Designing a Minibinder for an N-terminal E2 Ubiquitin-Conjugating Enzyme

The target is a eukaryotic N-terminal E2 ubiquitin-conjugating enzyme: MDQQNYQKRLQKELMAIQKDSPPGVKVDFNNITIFNDMTQWIVDIEGAEKSLYDGERFQLQFRFSPQYPFESPEVTFIGQNIPINPHVYSNGHICLSILTEDWSPALSVQSVCLSIVSMLSSCTDKRRPPDNAFYIRTCSKSPKKTKWWYHDDSV

The starting design is a helical minibinder of 67 residues: SEEEAIQARAEFLAKNFEWLLKKYGGDDEADRKVFRKIAKFIIKEASKNPKLKKAFAKEIAKRLAKQ

Predicted complex (target, then binder):
């Protein structure tokens, strides 16, 4: 995969999100501009007014492989404030099908962020996934098996 | 109040749906596939509570009528 093509895609997405951010989403450009590193983005998510997350802020970390957008980004909540939600594990991993089996190259950082803020705003009960303890013990890496299956094993 | 919280959540979800429609709701086949995939998720999230589902549907109808 040509590194310049995936960097051009990420540049286009960065410009697009600066022009038209999904509701409640702000990209932290300091990480990108200070280190000139397009392979990792920090995105600020704000809890919607009158949701269970009203007044809270969360950080998402996106990590991109050179095969992006044909491989999904690795997306996790990071930092001290990981939201308590039935789709969010205590280590920040997110149970969302569009990040795994439903990923498509037409999806983008914007569409992923929109899905995540929608997931948070619809929450009616702050709790961890029922399998959280098991998941934390068994998950040593990113749940990106679709990434390496679609890319590395296709030889 | 509970009603006010439901209404605010419905308005936010409707805003997300409207943003999605504006971005992916054209005639391009790839865009339409993205729209259907994400819209289905938003609708599923809105449907978790019957009052939220009803409020969300009303908000969508209002926003589409303004276009």
């Amino acid at each position: 995969m040509d590194q310049q093509n995936y960097q051009k895609r990420l540049q286009k997405e960065l410009m697009a999100i600066q022009k038209d951010s999904p509701p409640g989403v702000k990209v932290d450009f300091n990480n990108i501009t200070i280190f000139n590193d397009m392979t990792q983005w920090i995105v600020d998510i704000e809890g919607a007014e009158k949701s269970l997350y009203d007044g809270e802020r969360f950080q998402l970390q996106f990590r991109f492989s050179p095969q992006y957008p044909f491989e999904s980004p690795e997306v996790t909540f990071i930092g001290q404030n990981i939201p308590i939600n039935p789709h969010v594990y205590s280590n920040g991993h997110i149970c969302l099908s569009i990040l795994t089996e439903d990923w498509s190259p037409a999806l983008s950082v914007q569409s992923v962020c929109l899905s995540i803020v929608s997931m948070l705003s619809s929450c009616t009960d702050k709790r961890r996934p029922p399998d959280n303890a098991f998941y934390i013990r068994t998950c040593s890496k990113s749940p990106k098996k679709t990434k390496w299956w679609y890319h590395d094993d296709s030889v | 109040s509970e009603e006010e919280a439901i209404q605010a959540r419905a308005e936010f979800l409707a805003k997300n749906f409207e943003w999605l429609l504006k971005k992916y709701g054209g005639d391009d086949e790839a865009d339409r596939k993205v729209f259907r995939k994400i819209a289905k998720f938003i609708i599923k999230e809105a449907s978790k509570n019957p009052k939220l589902k009803k409020a969300f549907a009303k908000e969508i109808a209002k926003r589409l009528a303004k276009q």

The site centers on the target helix running from Gln110 to Ser122, flanked by loops that include Asp20 to Pro23 and Asp102 to Ser108. All structures and outcomes described here are computed, not measured. The starting design has no reliable placement on the target. Each step modifies the working design, meaning the best one so far.

1. With isoleucine in place of Lys33, the design ranks higher. The binder now takes up a defined position, with Ile33, on its second helix, against target Ala106. A nonpolar side chain probably suits alanine's methyl group better than a charged one does. Ile33 is kept.

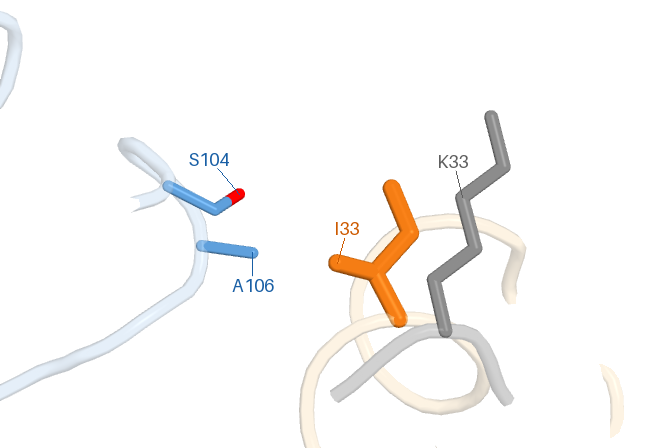
Isoleucine (orange) in place of Lys33 (gray), with target Ser104 and Ala106 in blue. Each close-up shows one of several predicted models, with close polar atoms joined by dashes; the discussion ignores those that don't recur across predictions.

2. Leucine in place of Trp19, on the first helix, makes predicted affinity fall sharply. The tryptophan lies against target Asp20 to Pro23, Gln110 and Leu114, and hydrogen bonds to Asp20 and the Ser21 backbone. Leucine offers neither the broad ring nor a side-chain donor, which may explain why the variant cannot be placed reliably. Trp19 stays.

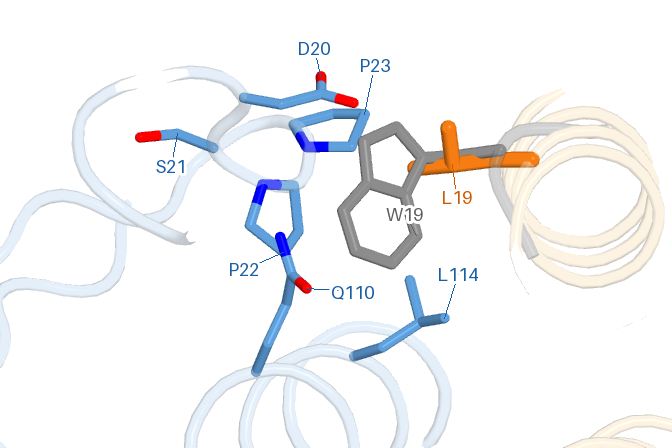
Leucine in place of Trp19, with target Asp20 to Pro23, Gln110 and Leu114.

3. Glutamine in place of Glu45, on the second helix, is predicted to stabilize the complex. Both side chains hydrogen bond to target Ser122, but glutamine also rests against it. A neutral amide may be easier to shield from water here than a carboxylate. Gln45 joins the working design.

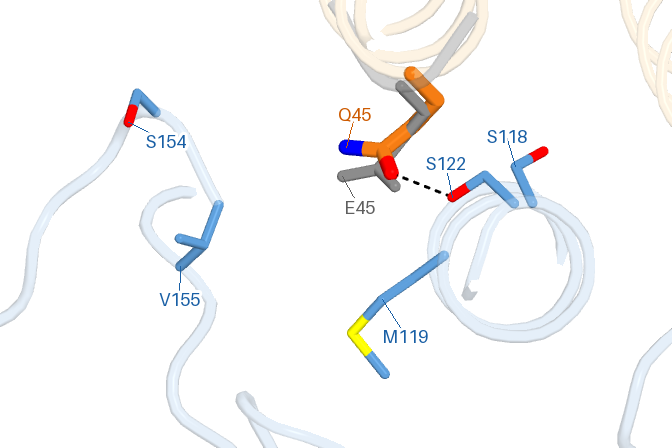
Glutamine in place of Glu45, with target Ser118, Met119 and Ser122.

4. The first helix receives glutamate in place of Asn16, lysine in place of Trp19 and asparagine in place of Lys23, and the design ranks far worse. No dependable binding position remains. In the working design, Asn16 touches target Leu114 and hydrogen bonds to Ser118, while binder Lys23 only grazes the surface. Given step 2, losing the tryptophan could be explanation enough. All three substitutions are dropped.

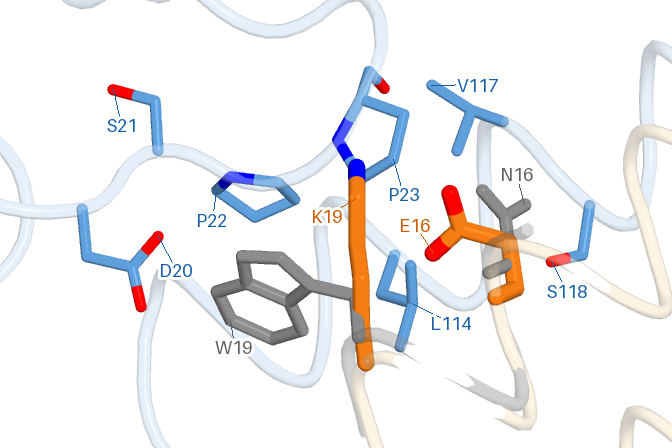
Lysine in place of Trp19 and glutamate in place of Asn16, laid onto the earlier design's pose, with target Asp20 to Pro23, Leu114 and Ser118.

5. Computed binding goes down with tyrosine in place of Phe41. Either ring reaches from the second helix to target Leu96, Ser115 and Met119, and the variant adds a contact between binder Arg9 and target Ser122. The contacts do not explain the loss, though burying a hydroxyl in a largely nonpolar patch may be costly. Phe41 is retained.

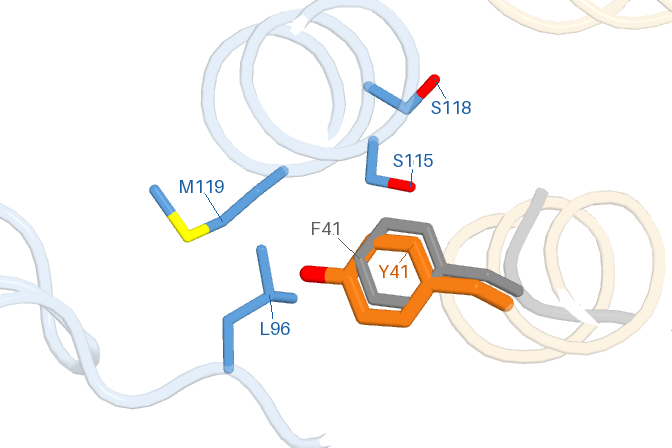
Tyrosine in place of Phe41, with target Leu96, Ser115 and Met119.

6. Leucine in place of Val34 is predicted to destabilize the complex severely. Valine, on the second helix, sits against target Ala106 and Leu107, whereas the leucine variant has no well-defined placement. There is probably too little room beside this loop for a longer side chain. The substitution is discarded.

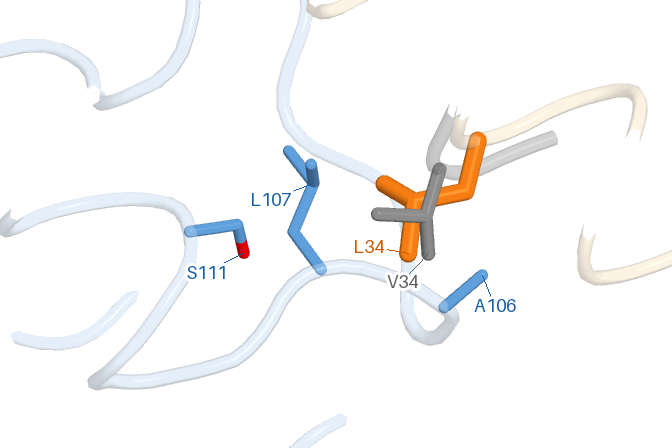
Leucine in place of Val34, with target Ala106, Leu107 and Ser111.

7. Threonine in place of Asn16 leaves the ranking about the same. The contact with target Leu114 survives and the hydrogen bond to Ser118 disappears, suggesting that this bond is dispensable. The working design keeps Asn16.

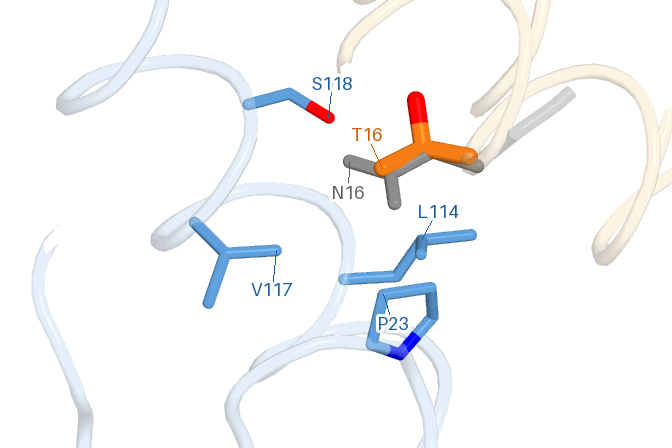
Threonine in place of Asn16, with target Leu114 and Ser118.

8. With phenylalanine in place of Leu20, on the first helix, the design ranks much lower. Both residues meet target Leu114, and binder Tyr24 gains a hydrogen bond to target Ser108, so the contacts give no clear cause. The larger, rigid ring may fit poorly where leucine can adapt. Leu20 stays.

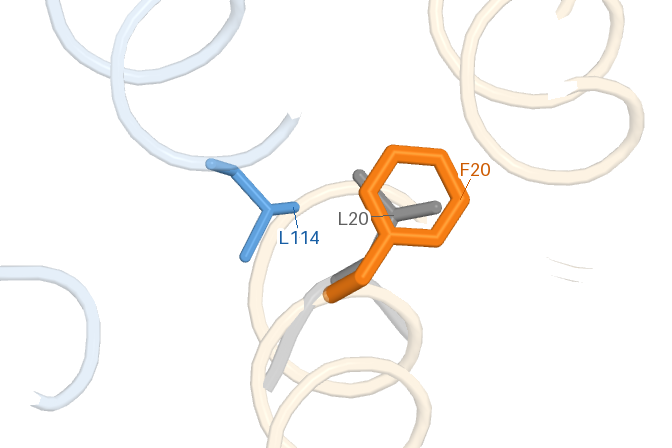
Phenylalanine in place of Leu20, with target Leu114.

9. Alanine in place of Arg9 comes together with valine in place of Ile38, and predicted affinity rises. Position 9, on the first helix, only skims the target around Ser121 and Ser122 in either form. Position 38, on the second, exchanges target Leu107 and Ser111 for Leu114. Binder Leu13 and Leu52 now lean on target Ser122, while binder Gln45 eases away. The smaller side chains may let the helices settle differently, but neither can be credited alone. Both are carried forward.

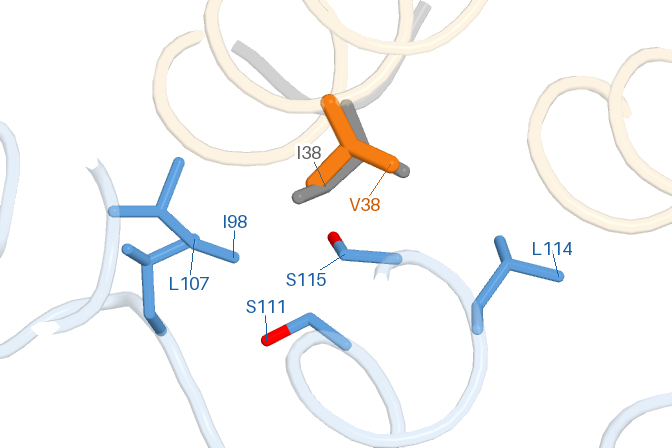
Valine in place of Ile38, with target Leu107, Ser111 and Leu114.

10. Alanine in place of Leu52, on the binder's third helix, ranks worse. Binder positions 52 and 13 both lose their packing against target Ser122, and binder Lys48 loses its hydrogen bond to target His87. New contacts from the second helix to target Ser122 and Ser154 apparently fail to compensate. The leucine may brace this end of the interface, and it is retained.

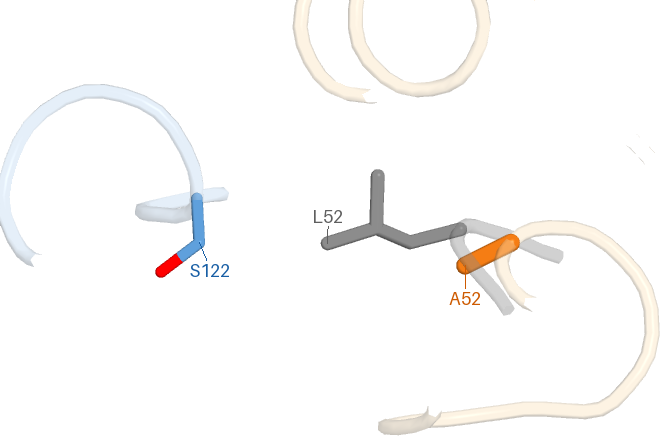
Alanine in place of binder Leu52, with target Ser122.

11. Predicted affinity holds roughly steady with lysine in place of Ala8. Either residue, near the start of the first helix, touches target Lys50. The flexible lysines can presumably keep their like charges apart. Ala8 remains.

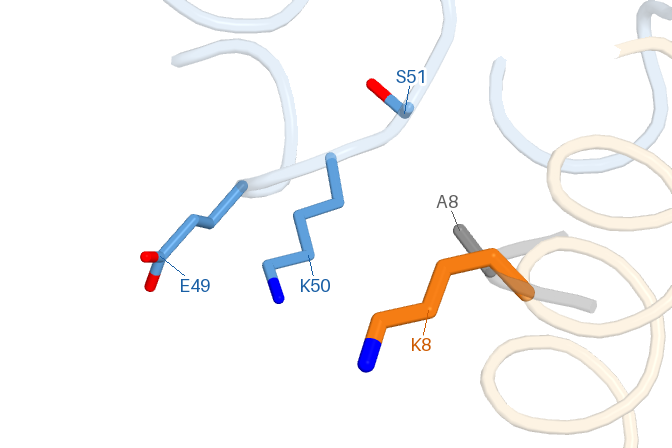
Lysine in place of Ala8, with target Glu49, Lys50 and Ser51.

12. Arginine in place of Lys44, on the second helix, makes little difference to computed binding. The positive charge is preserved, and a looser contact with target Val155 may be offset by binder Gln45 settling against target Met119. The substitution is not adopted.

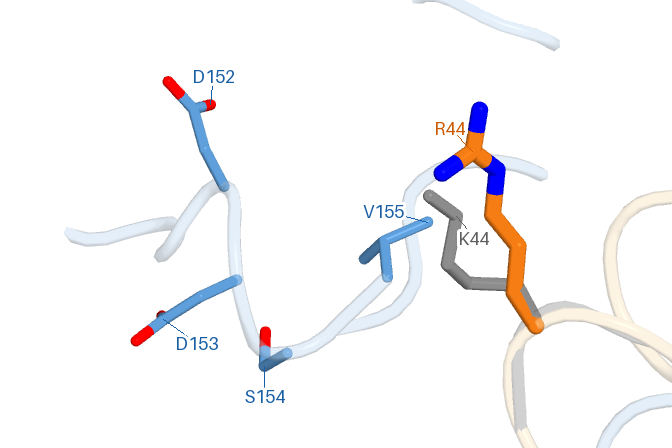
Arginine in place of Lys44, with target Asp152 to Val155.

13. A variant with glutamate in place of Gln45 and tyrosine in place of Ala55 ranks about level with the working design. Gln45 by now only brushes the target, whereas Glu45 lies against target Ser122 and hydrogen bonds to it. Position 55, on the third helix, makes no lasting contact in either form. Glutamine's advantage in step 3 may depend on its surroundings, or the tyrosine may mask a loss. Neither substitution is kept.

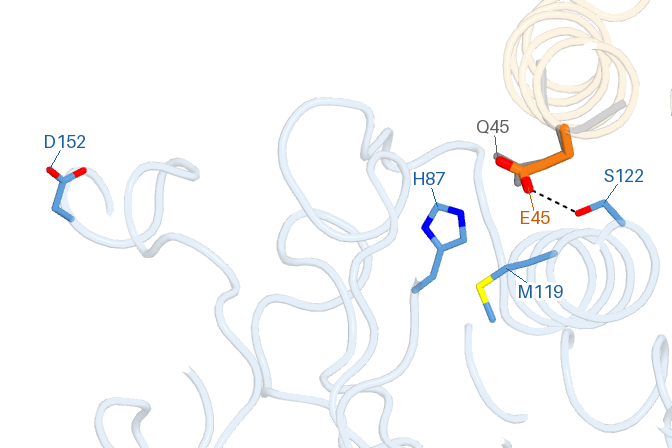
Glutamate in place of Gln45, with target His87, Met119 and Ser122.

14. Leucine in place of Ile33, isoleucine in place of Gln45 and methionine in place of binder Leu52 leave predicted affinity essentially unchanged. Positions 33 and 52 keep their respective target partners, Ala106 and Ser122, and Ile45 meets target Ser118 and Ser122. Elsewhere, binder Leu13 parts from target Ser122, Phe41 from target Met119, and Trp19 loses its bond to the target Ser21 backbone. Gains and losses may cancel, and the working design stands.

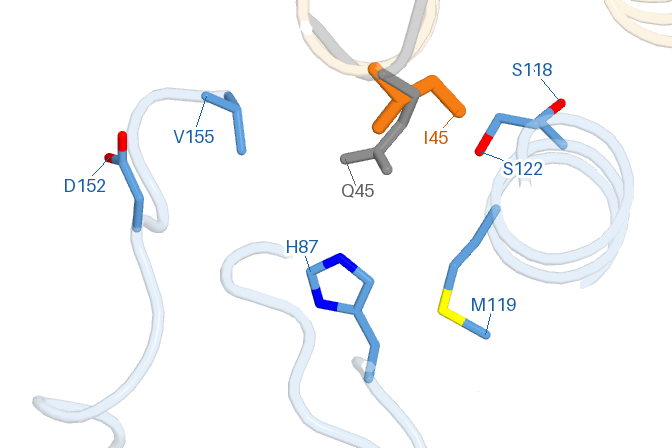
Isoleucine in place of Gln45, with target Ser118, Met119 and Ser122.

15. With arginine in place of Lys23, phenylalanine in place of Tyr24 and glycine in place of Ala30, computed binding goes up. Arg23 hydrogen bonds to target Gln110, which lysine only grazes. Its first-helix neighbor at position 24 remains marginal to the interface, as does position 30, on the second helix near target Ala106. Arginine's longer reach is a plausible cause, although this step does not isolate it. All three enter the working design.

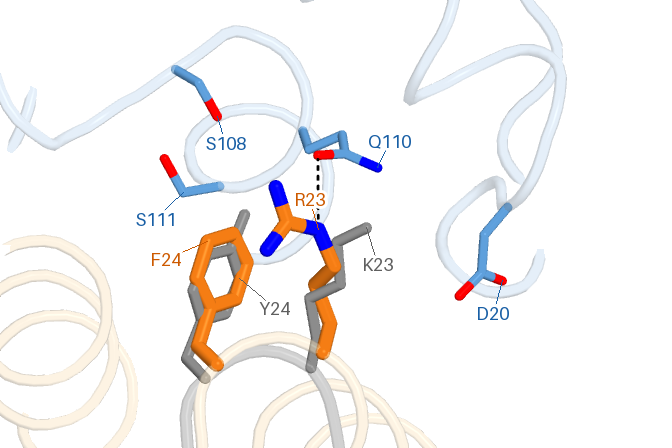
Arginine in place of Lys23 and phenylalanine in place of Tyr24, with target Asp20, Ser108, Gln110 and Ser111.

16. Alanine in place of Val34 ranks higher. It makes lighter contact than valine with target Ala106 and Leu107, but binder Lys37 now rests on target Leu107, and binder Val38 on target Ser111. Together with step 6, this suggests that a small residue lets the second helix seat more closely. Ala34 is adopted.

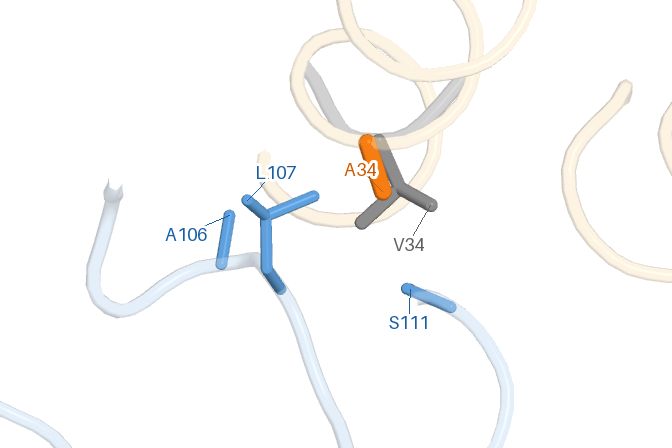
Alanine in place of Val34, with target Ala106, Leu107 and Ser111.

17. Glutamate in place of Ala8, tyrosine in place of Phe24 and isoleucine in place of Val38 are together predicted to destabilize the complex. Position 8 still touches target Lys50, Tyr24 hydrogen bonds to target Ser108 and lies against Ser111, and Ile38 reaches target Leu107 as well as Ser111. These added contacts do not explain the decline. Extra bulk near target Ser111 may hinder seating, but no single substitution can be blamed. None is kept.

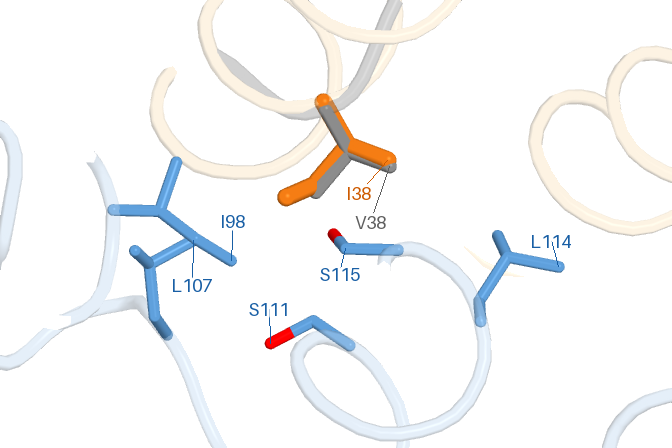
Isoleucine in place of Val38, with target Leu107, Ser111 and Leu114.

The best design overall comes from step 16 and ranks far higher than the start. It carries Ala9, Arg23, Phe24, Gly30, Ile33, Ala34, Val38 and Gln45.

Its sequence is: SEEEAIQAAAEFLAKNFEWLLKRFGGDDEGDRIAFRKVAKFIIKQASKNPKLKKAFAKEIAKRLAKQ

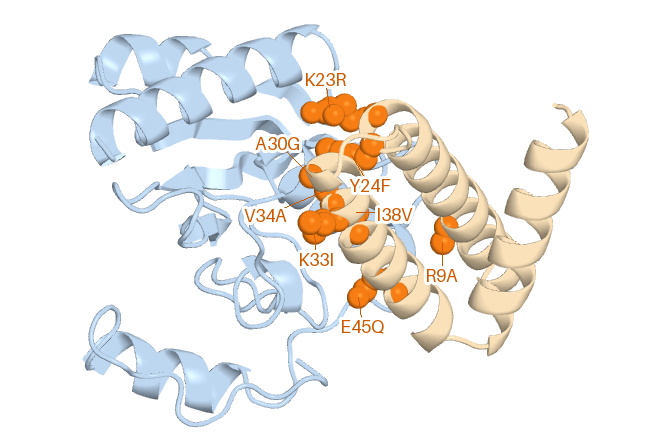
The final complex, with the target in pale blue, the binder in pale orange and the side chains that differ from the start as orange spheres.

Against this target, the predictions favor two aromatic anchors on the binder. Trp19 spans the target's Asp20 to Pro23 loop and Leu114, supplying both a broad surface and hydrogen bonding, while Phe41 covers target Leu96, Ile98, Ser115 and Met119. Aliphatic side chains support them: Leu20 on target Leu114, Ile33 on target Ala106, and Leu13 and Leu52 on target Ser122. Position 34 does best when small, with alanine ahead of valine and leucine far behind.

Around this core, binder Arg23, Lys37 and Lys48 hydrogen bond to target Gln110, the Asp102 backbone and His87, respectively. Arg23, like the smaller residues at positions 9 and 38, is favored only as part of a group. Binder positions 8, 16 and 44 tolerate the single substitutions tried, and the preference at 45 appears to depend on context. For predicted affinity, the changes to avoid are replacing Trp19, enlarging positions 20 or 34, leaving lysine at 33, adding a hydroxyl to Phe41 and trimming binder Leu52 to alanine.